A protein surface that mixes greasy and charged side chains poses an awkward chemical problem. A binder has to cover the nonpolar groups closely while making up for any hydrogen bonds to water that it takes from the polar ones. The surface here belonged to a protease complex subunit PrcB family protein from Eubacterium ventriosum, and the binder was an 82-residue miniprotein.

The target sequence, which may be one domain of the protein: KDIDFTVVAEIEMPLEVKQIVEKRKEQPFKVTYSDNQYTYIIIGYGRQNHQDYSIKVNNLYETKNGIYIKTEFQGPKEYSNSENVTYPYIVVKIQQTDKSVIFSE

The starting binder: GRRLRFANVVSFNVPDPPPDATADDVRQAAVDVVRRRAGRPIRFEVDAVPGPEGGYDVVVRADDDLVPQLVSADDVLARLRQ

A model of the two together, with the target as the first chain:
Amino acid sequence: KDIDFTVVAEIEMPLEVKQIVEKRKEQPFKVTYSDNQYTYIIIGYGRQNHQDYSIKVNNLYETKNGIYIKTEFQGPKEYSNSENVTYPYIVVKIQQTDKSVIFSE
Amino acid sequence: GRRLRFANVVSFNVPDPPPDATADDVRQAAVDVVRRRAGRPIRFEVDAVPGPEGGYDVVVRADDDLVPQLVSADDVLARLRQ
Repeated sequence: KDIDFTVVAEIEMPLEVKQIVEKRKEQPFKVTYSDNQYTYIIIGYGRQNHQDYSIKVNNLYETKNGIYIKTEFQGPKEYSNSENVTYPYIVVKIQQTDKSVIFSE
Repeated sequence: GRRLRFANVVSFNVPDPPPDATADDVRQAAVDVVRRRAGRPIRFEVDAVPGPEGGYDVVVRADDDLVPQLVSADDVLARLRQ
């Protein structure tokens, strides 16, 4: 069953989520964080030497047993010759859940 | 409110488990593999749930970024079949 989600902008991220991203950003990572209202699903793709990457949520659905998320990491159509270091990540917010989040890439 | 306990996560599907294996058997097998390969006390959690296309989906969460590398579906299957 597809579930409602919000992609959370950097300015709207809770402090705890900002700290997770900053600590982990150099390497790919997958993390969840929950408060009383929301579960945040956080996926980082590590240090990249280019800019203009995008991240798409292809699937986000719930079963009676878990929450399944699949994302797609997309590079720019044409790479510039500039060496701009970036740290692509996405923060997805859903209603708080005690179900396990399975990352099905 | 609740906080993140573990920062590193790996997920995988365990296909074709023994027919009488429960989710808890799969979870415990994964725990056993992680403990054996770590060789020291470590903090981690494991969940196992039936997969939507069969088998069990296993999630391992740990503070140590090496722990997710210590377990795979093949390891869990081998442990279950002993």

All structures and effects described here came from computation, and none from experiment. Each step altered the template, meaning the best design so far, and was compared with it. The starting template could not be placed on the target with any confidence.

The first step paired Arg3Lys with Asp57Glu and ranked worse. Both substitutions kept their charge, one in the binder's opening loop and one on its third strand. With no reliable binding mode before or after, there were no contacts to explain the result.

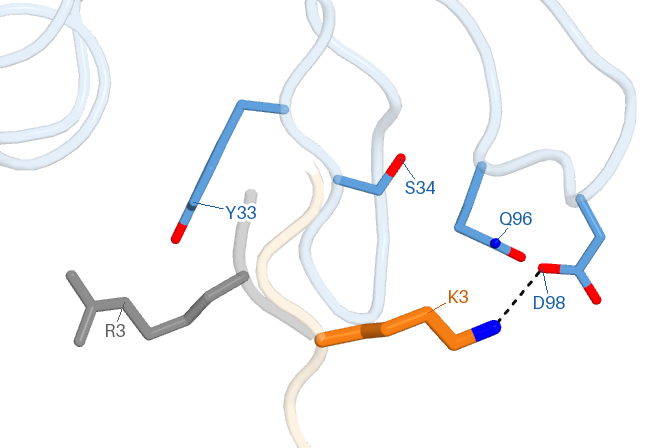
Arg3Lys near target Tyr33, Ser34, Gln96 and Asp98, with the old side chain gray, the new one orange and the target's residues blue. In every panel, a dashed line is a polar contact in that particular model; only those that persist from model to model count as bonds in the text.

Val59Ser gave a predicted loss. It put a small hydroxyl side chain on the third strand in place of valine, which generally suits strands better. The binder's position stayed uncertain, so that cause was only a guess.

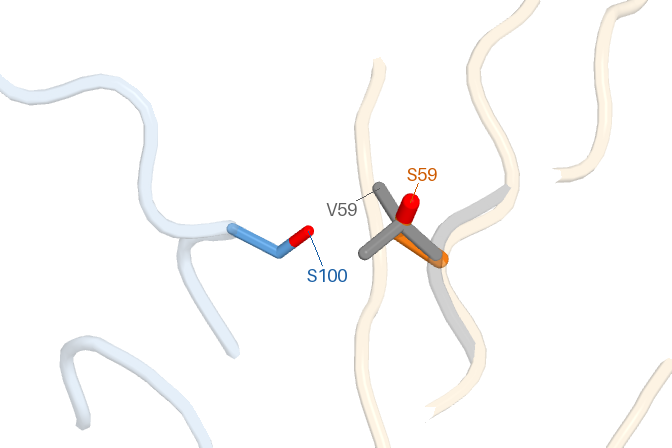
Val59Ser near target Ser100, with the old binder laid onto the new pose.

With Val9Tyr and Asp57Asn, predicted affinity decreased. The first strand gained an aromatic ring and the third lost a negative charge, but no dependable interface emerged.

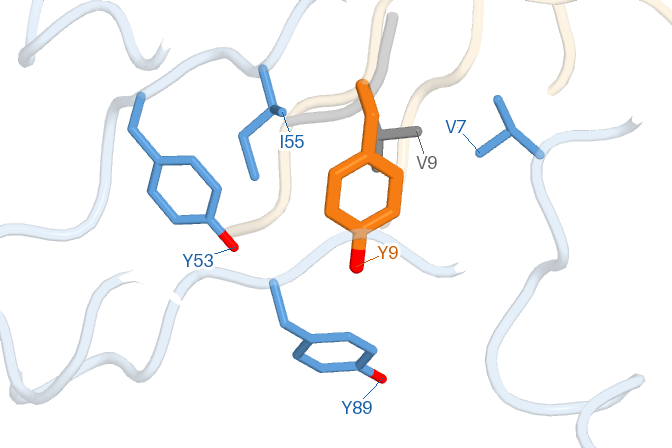
Val9Tyr near target Val7, Tyr53, Ile55 and Tyr89, with the old binder laid onto the new pose.

Arg2Lys with Pro50Asn ranked below the template. This swapped one positive side chain for another in the opening loop and removed a rigid proline from the second strand, leaving the placement unresolved.

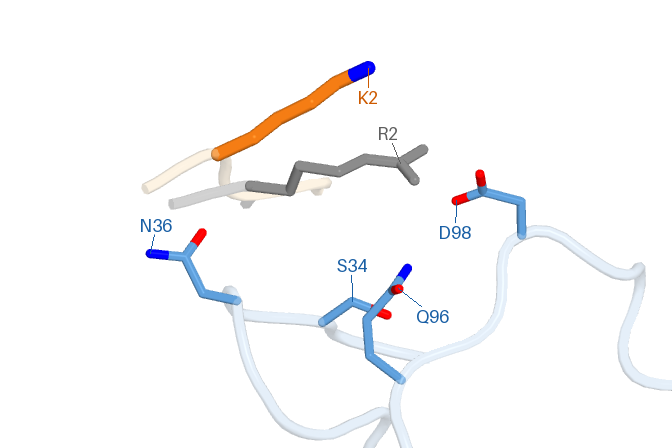
Arg2Lys near target Ser34, Asn36, Gln96 and Asp98.

Leu4Ala and Val59Thr together brought a predicted loss. Alanine shortened a loop side chain, while threonine kept valine's branched shape and added a hydroxyl. The model offered no trustworthy contacts for either.

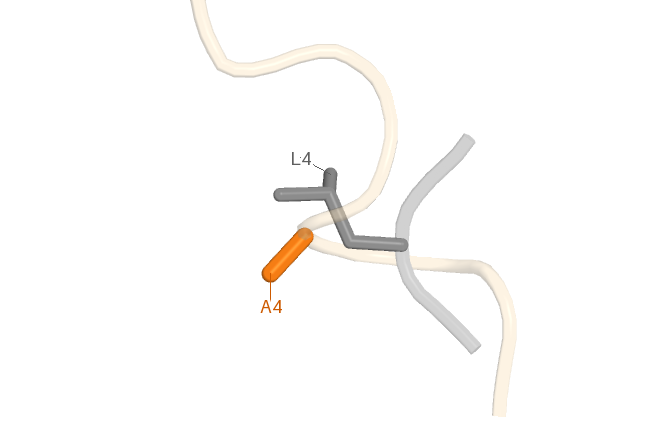
Leu4Ala with the old binder laid onto the new pose and no target residue close enough to draw.

Val9Phe with Val49Asp ranked worse. The first strand received a bulky ring and the second a charge, each at the expense of a valine, and the binder still had no settled position.

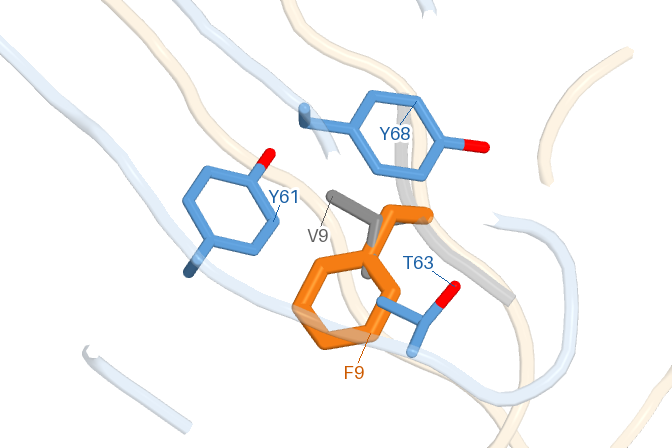
Val9Phe near target Tyr61, Thr63 and Tyr68, with the old binder laid onto the new pose.

Gly1Met and Asp57Val lowered the predicted affinity. Adding nonpolar surface at the chain's tip and on the third strand produced no credible complex, so the starting design remained the template.

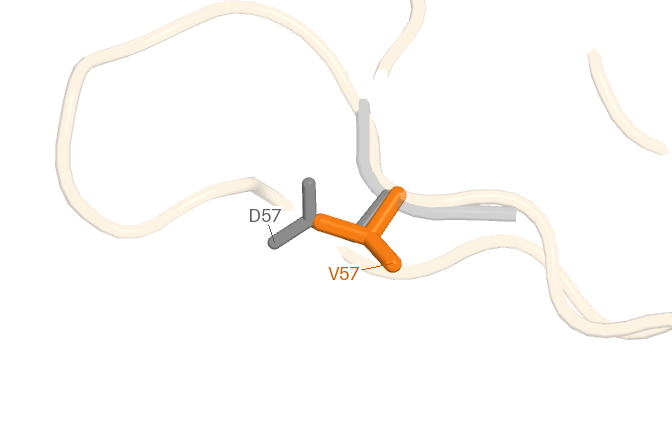
Asp57Val with the old binder laid onto the new pose and no target residue close enough to draw.

Phe6Val produced a large predicted gain and became the template. The binder now had a well-defined position, with Val6 on its first strand resting against the target's Ile20, from a helix, and Tyr33, from a strand. Next door, binder Ala7 formed a backbone hydrogen bond with target Thr32, as paired strands do. Phenylalanine had probably been too bulky to let the backbones meet, whereas valine was compact, nonpolar and comfortable in a strand.

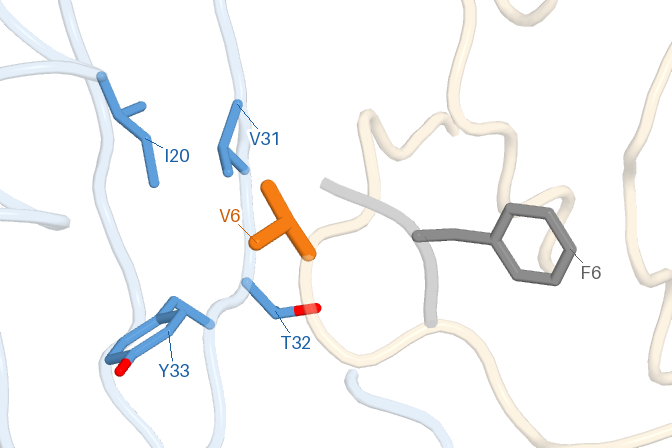
Phe6Val among target Ile20, Val31, Thr32 and Tyr33, with the old binder laid onto the new pose.

Arg5Met ranked far worse. From its loop, binder Arg5 had formed a salt bridge with target Glu16, leaned against Tyr33 and made a backbone hydrogen bond with Ser34. Methionine kept only the backbone bond. A long neutral chain was apparently a poor stand-in for a positive group that could engage both an acid and an aromatic ring.

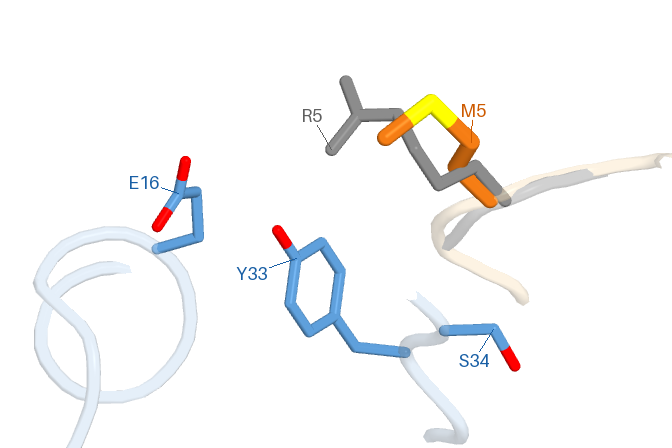
Arg5Met near target Glu16, Tyr33 and Ser34.

Arg3Glu combined with Val6Phe caused a large predicted loss. Binder Arg3 had lain against target Asp98 and hydrogen-bonded to its backbone, while Val6 had met Ile20 and Tyr33. Afterwards the binder could no longer be placed reliably. Restoring phenylalanine may have been enough, given the earlier result at that position, but glutamate could also have been repelled by Asp98.

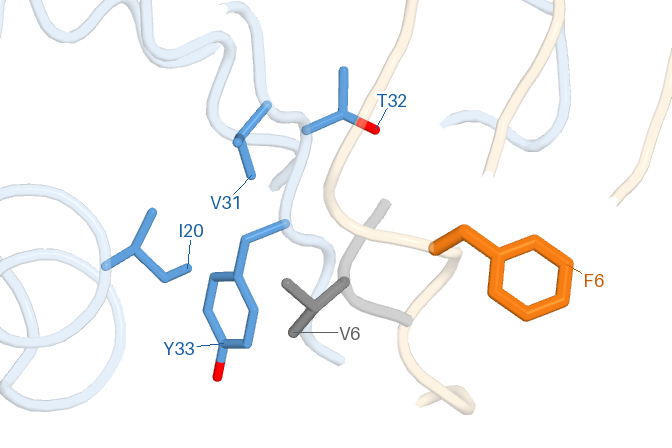
Val6Phe near target Ile20, Val31, Thr32 and Tyr33, with the variant laid onto the earlier design's pose.

Predicted affinity fell sharply with Arg3Leu and Val59Ala. Leucine lost the arginine's hold on target Asp98 and found no lasting partner. Binder Val59 had sat against target Ser100 and Ile102, but the shorter alanine only grazed those two and Val101. The salt bridge from binder Asp65 to target Arg24 disappeared as well. Both substitutions thinned the interface, and their shares of the loss could not be separated.

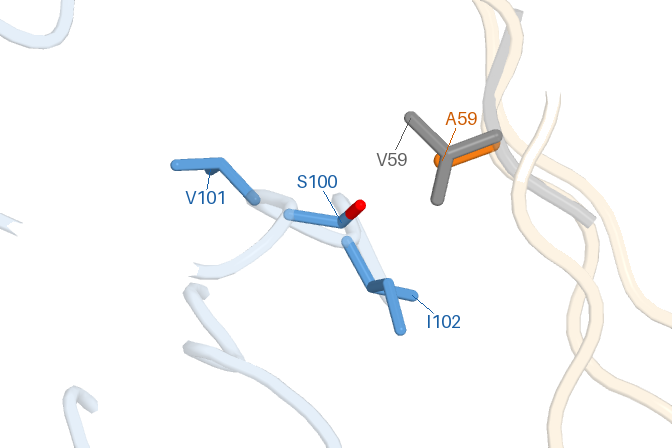
Val59Ala near target Ser100, Val101 and Ile102.

Asn8Ser ranked far below the template. On the binder's first strand, serine still hydrogen-bonded to target Arg24, just as asparagine had. The difference appeared at binder Asp65, which lost both its salt bridge and its close contact with that arginine. One possible reading was that the longer asparagine held Arg24 where the binder's loop could also reach it.

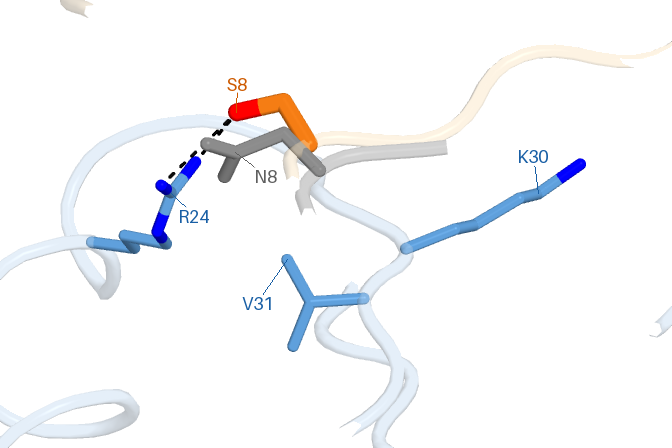
Asn8Ser near target Arg24, Lys30 and Val31.

Ala7Gly led to a large decrease in predicted affinity. Binder Ala7 had bonded backbone to backbone with target Thr32, and without it the whole arrangement became uncertain. Glycine can make the same bond, so the likely cost was its flexibility, which makes a strand harder to hold in shape.

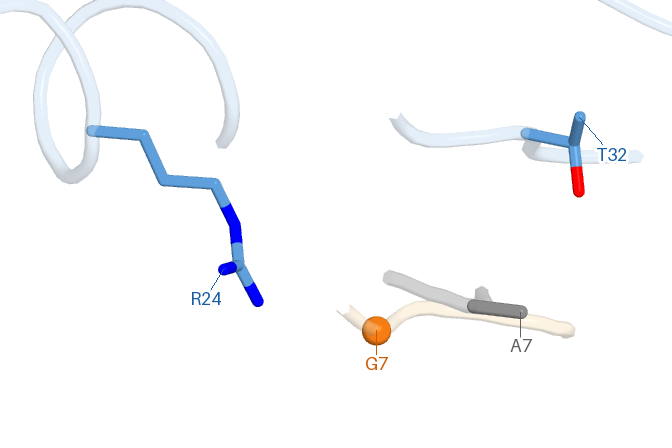
Ala7Gly near target Arg24 and Thr32.

Gly39Ser with Leu66Lys ranked better, and both entered the template. These binder loop positions had no persistent contact with the target before or after, so the contacts did not explain the gain. Serine may have steadied its loop, or lysine may have suited the solvent better than leucine, but neither was tested alone.

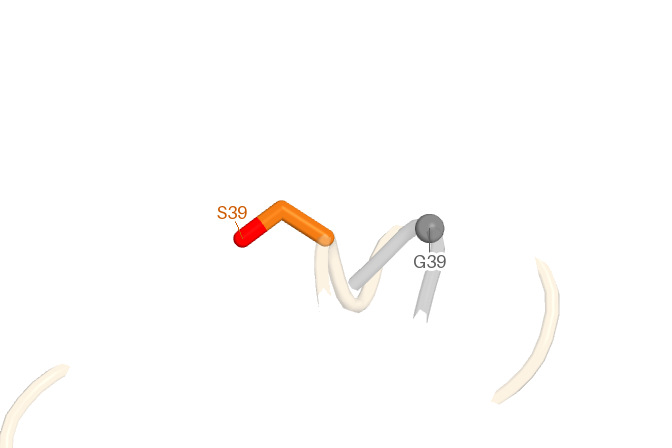
Gly39Ser, with no target residue close enough to draw.

Asp47Lys gave a large predicted loss. On the binder's second strand, aspartate had nestled against target Ser100 and hydrogen-bonded to it, whereas lysine hardly reached it. The spot seemed to suit a short hydrogen-bond acceptor, and lysine was a long donor of opposite charge.

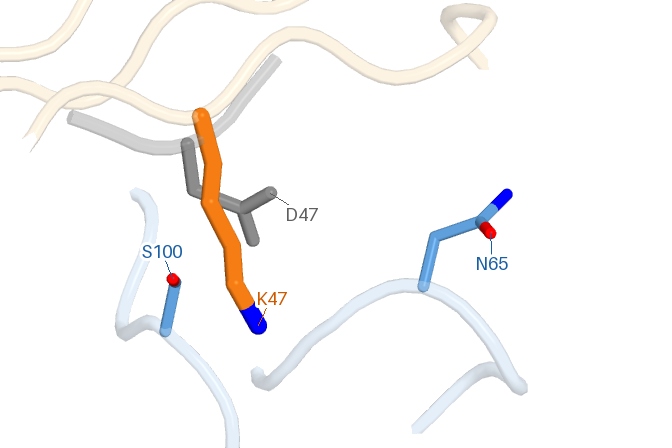
Asp47Lys near target Asn65 and Ser100.

Predicted affinity increased with Arg2Asp and Asp65Gln, and both were kept. Binder Arg2 had formed a salt bridge with target Asp98, while Asp2 had no regular partner. Gln65 stayed against target Arg24 but gave up the aspartate's salt bridge. The contacts therefore did not account for the gain, and neither substitution could claim it alone. Exposed ion pairs often contribute little, since water competes for both charges. The result also suggested that losing the Arg24 salt bridge was not the whole reason Asn8Ser had fared badly.

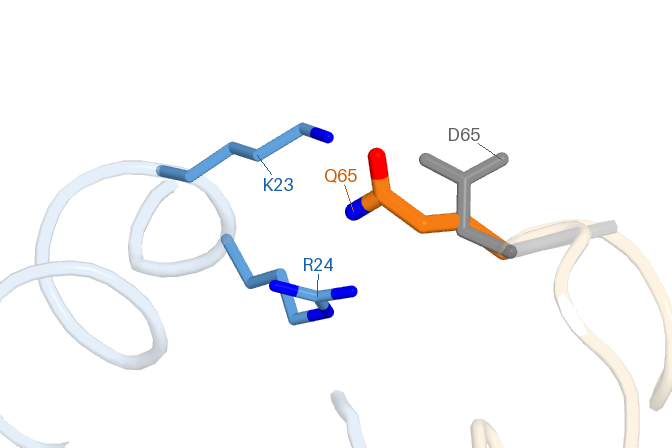
Asp65Gln near target Lys23 and Arg24.

That design was the best overall. It carried Arg2Asp, Phe6Val, Gly39Ser, Asp65Gln and Leu66Lys, ranked far better than the start and had a confidently predicted interface.

The final binder: GDRLRVANVVSFNVPDPPPDATADDVRQAAVDVVRRRASRPIRFEVDAVPGPEGGYDVVVRADDQKVPQLVSADDVLARLRQ

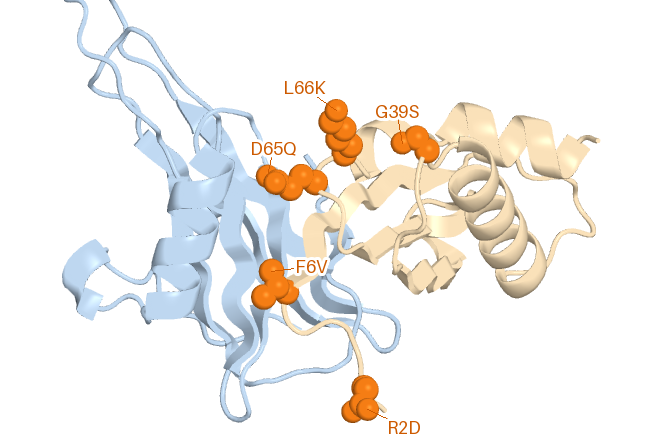
The whole final complex, with the target pale blue, the binder pale orange and the side chains that differ from the start as orange spheres.

Above all, the predictions favored a binder strand paired with the target's own, through backbone hydrogen bonds from binder Arg5, Ala7 and Val9 to target Ser34, Thr32 and Lys30. Along that stretch they preferred a compact nonpolar valine at position 6 against target Ile20 and Tyr33, and alanine over glycine at 7. They also preferred asparagine at 8 for target Arg24, and arginine at 5, which in the final model hydrogen-bonded to target Tyr33.

A second patch lay around target Ser100 and Ile102, where the favored designs had a short acceptor, Asp47, and a branched nonpolar side chain, Val59. Nearby, binder Asp57 hydrogen-bonded to target Tyr68, and Arg3 rested on target Asp98. Binder Val9 also covered target Val31 and Phe103. The evidence for positions 3, 9, 57 and 59 was weaker, because they were changed only in pairs or before the binder had a settled position.

The substitutions to avoid, according to the predictions, were phenylalanine at 6, glycine at 7, methionine at 5, serine at 8 and lysine at 47. The salt bridges from positions 2 and 65 appeared dispensable, at least when removed together.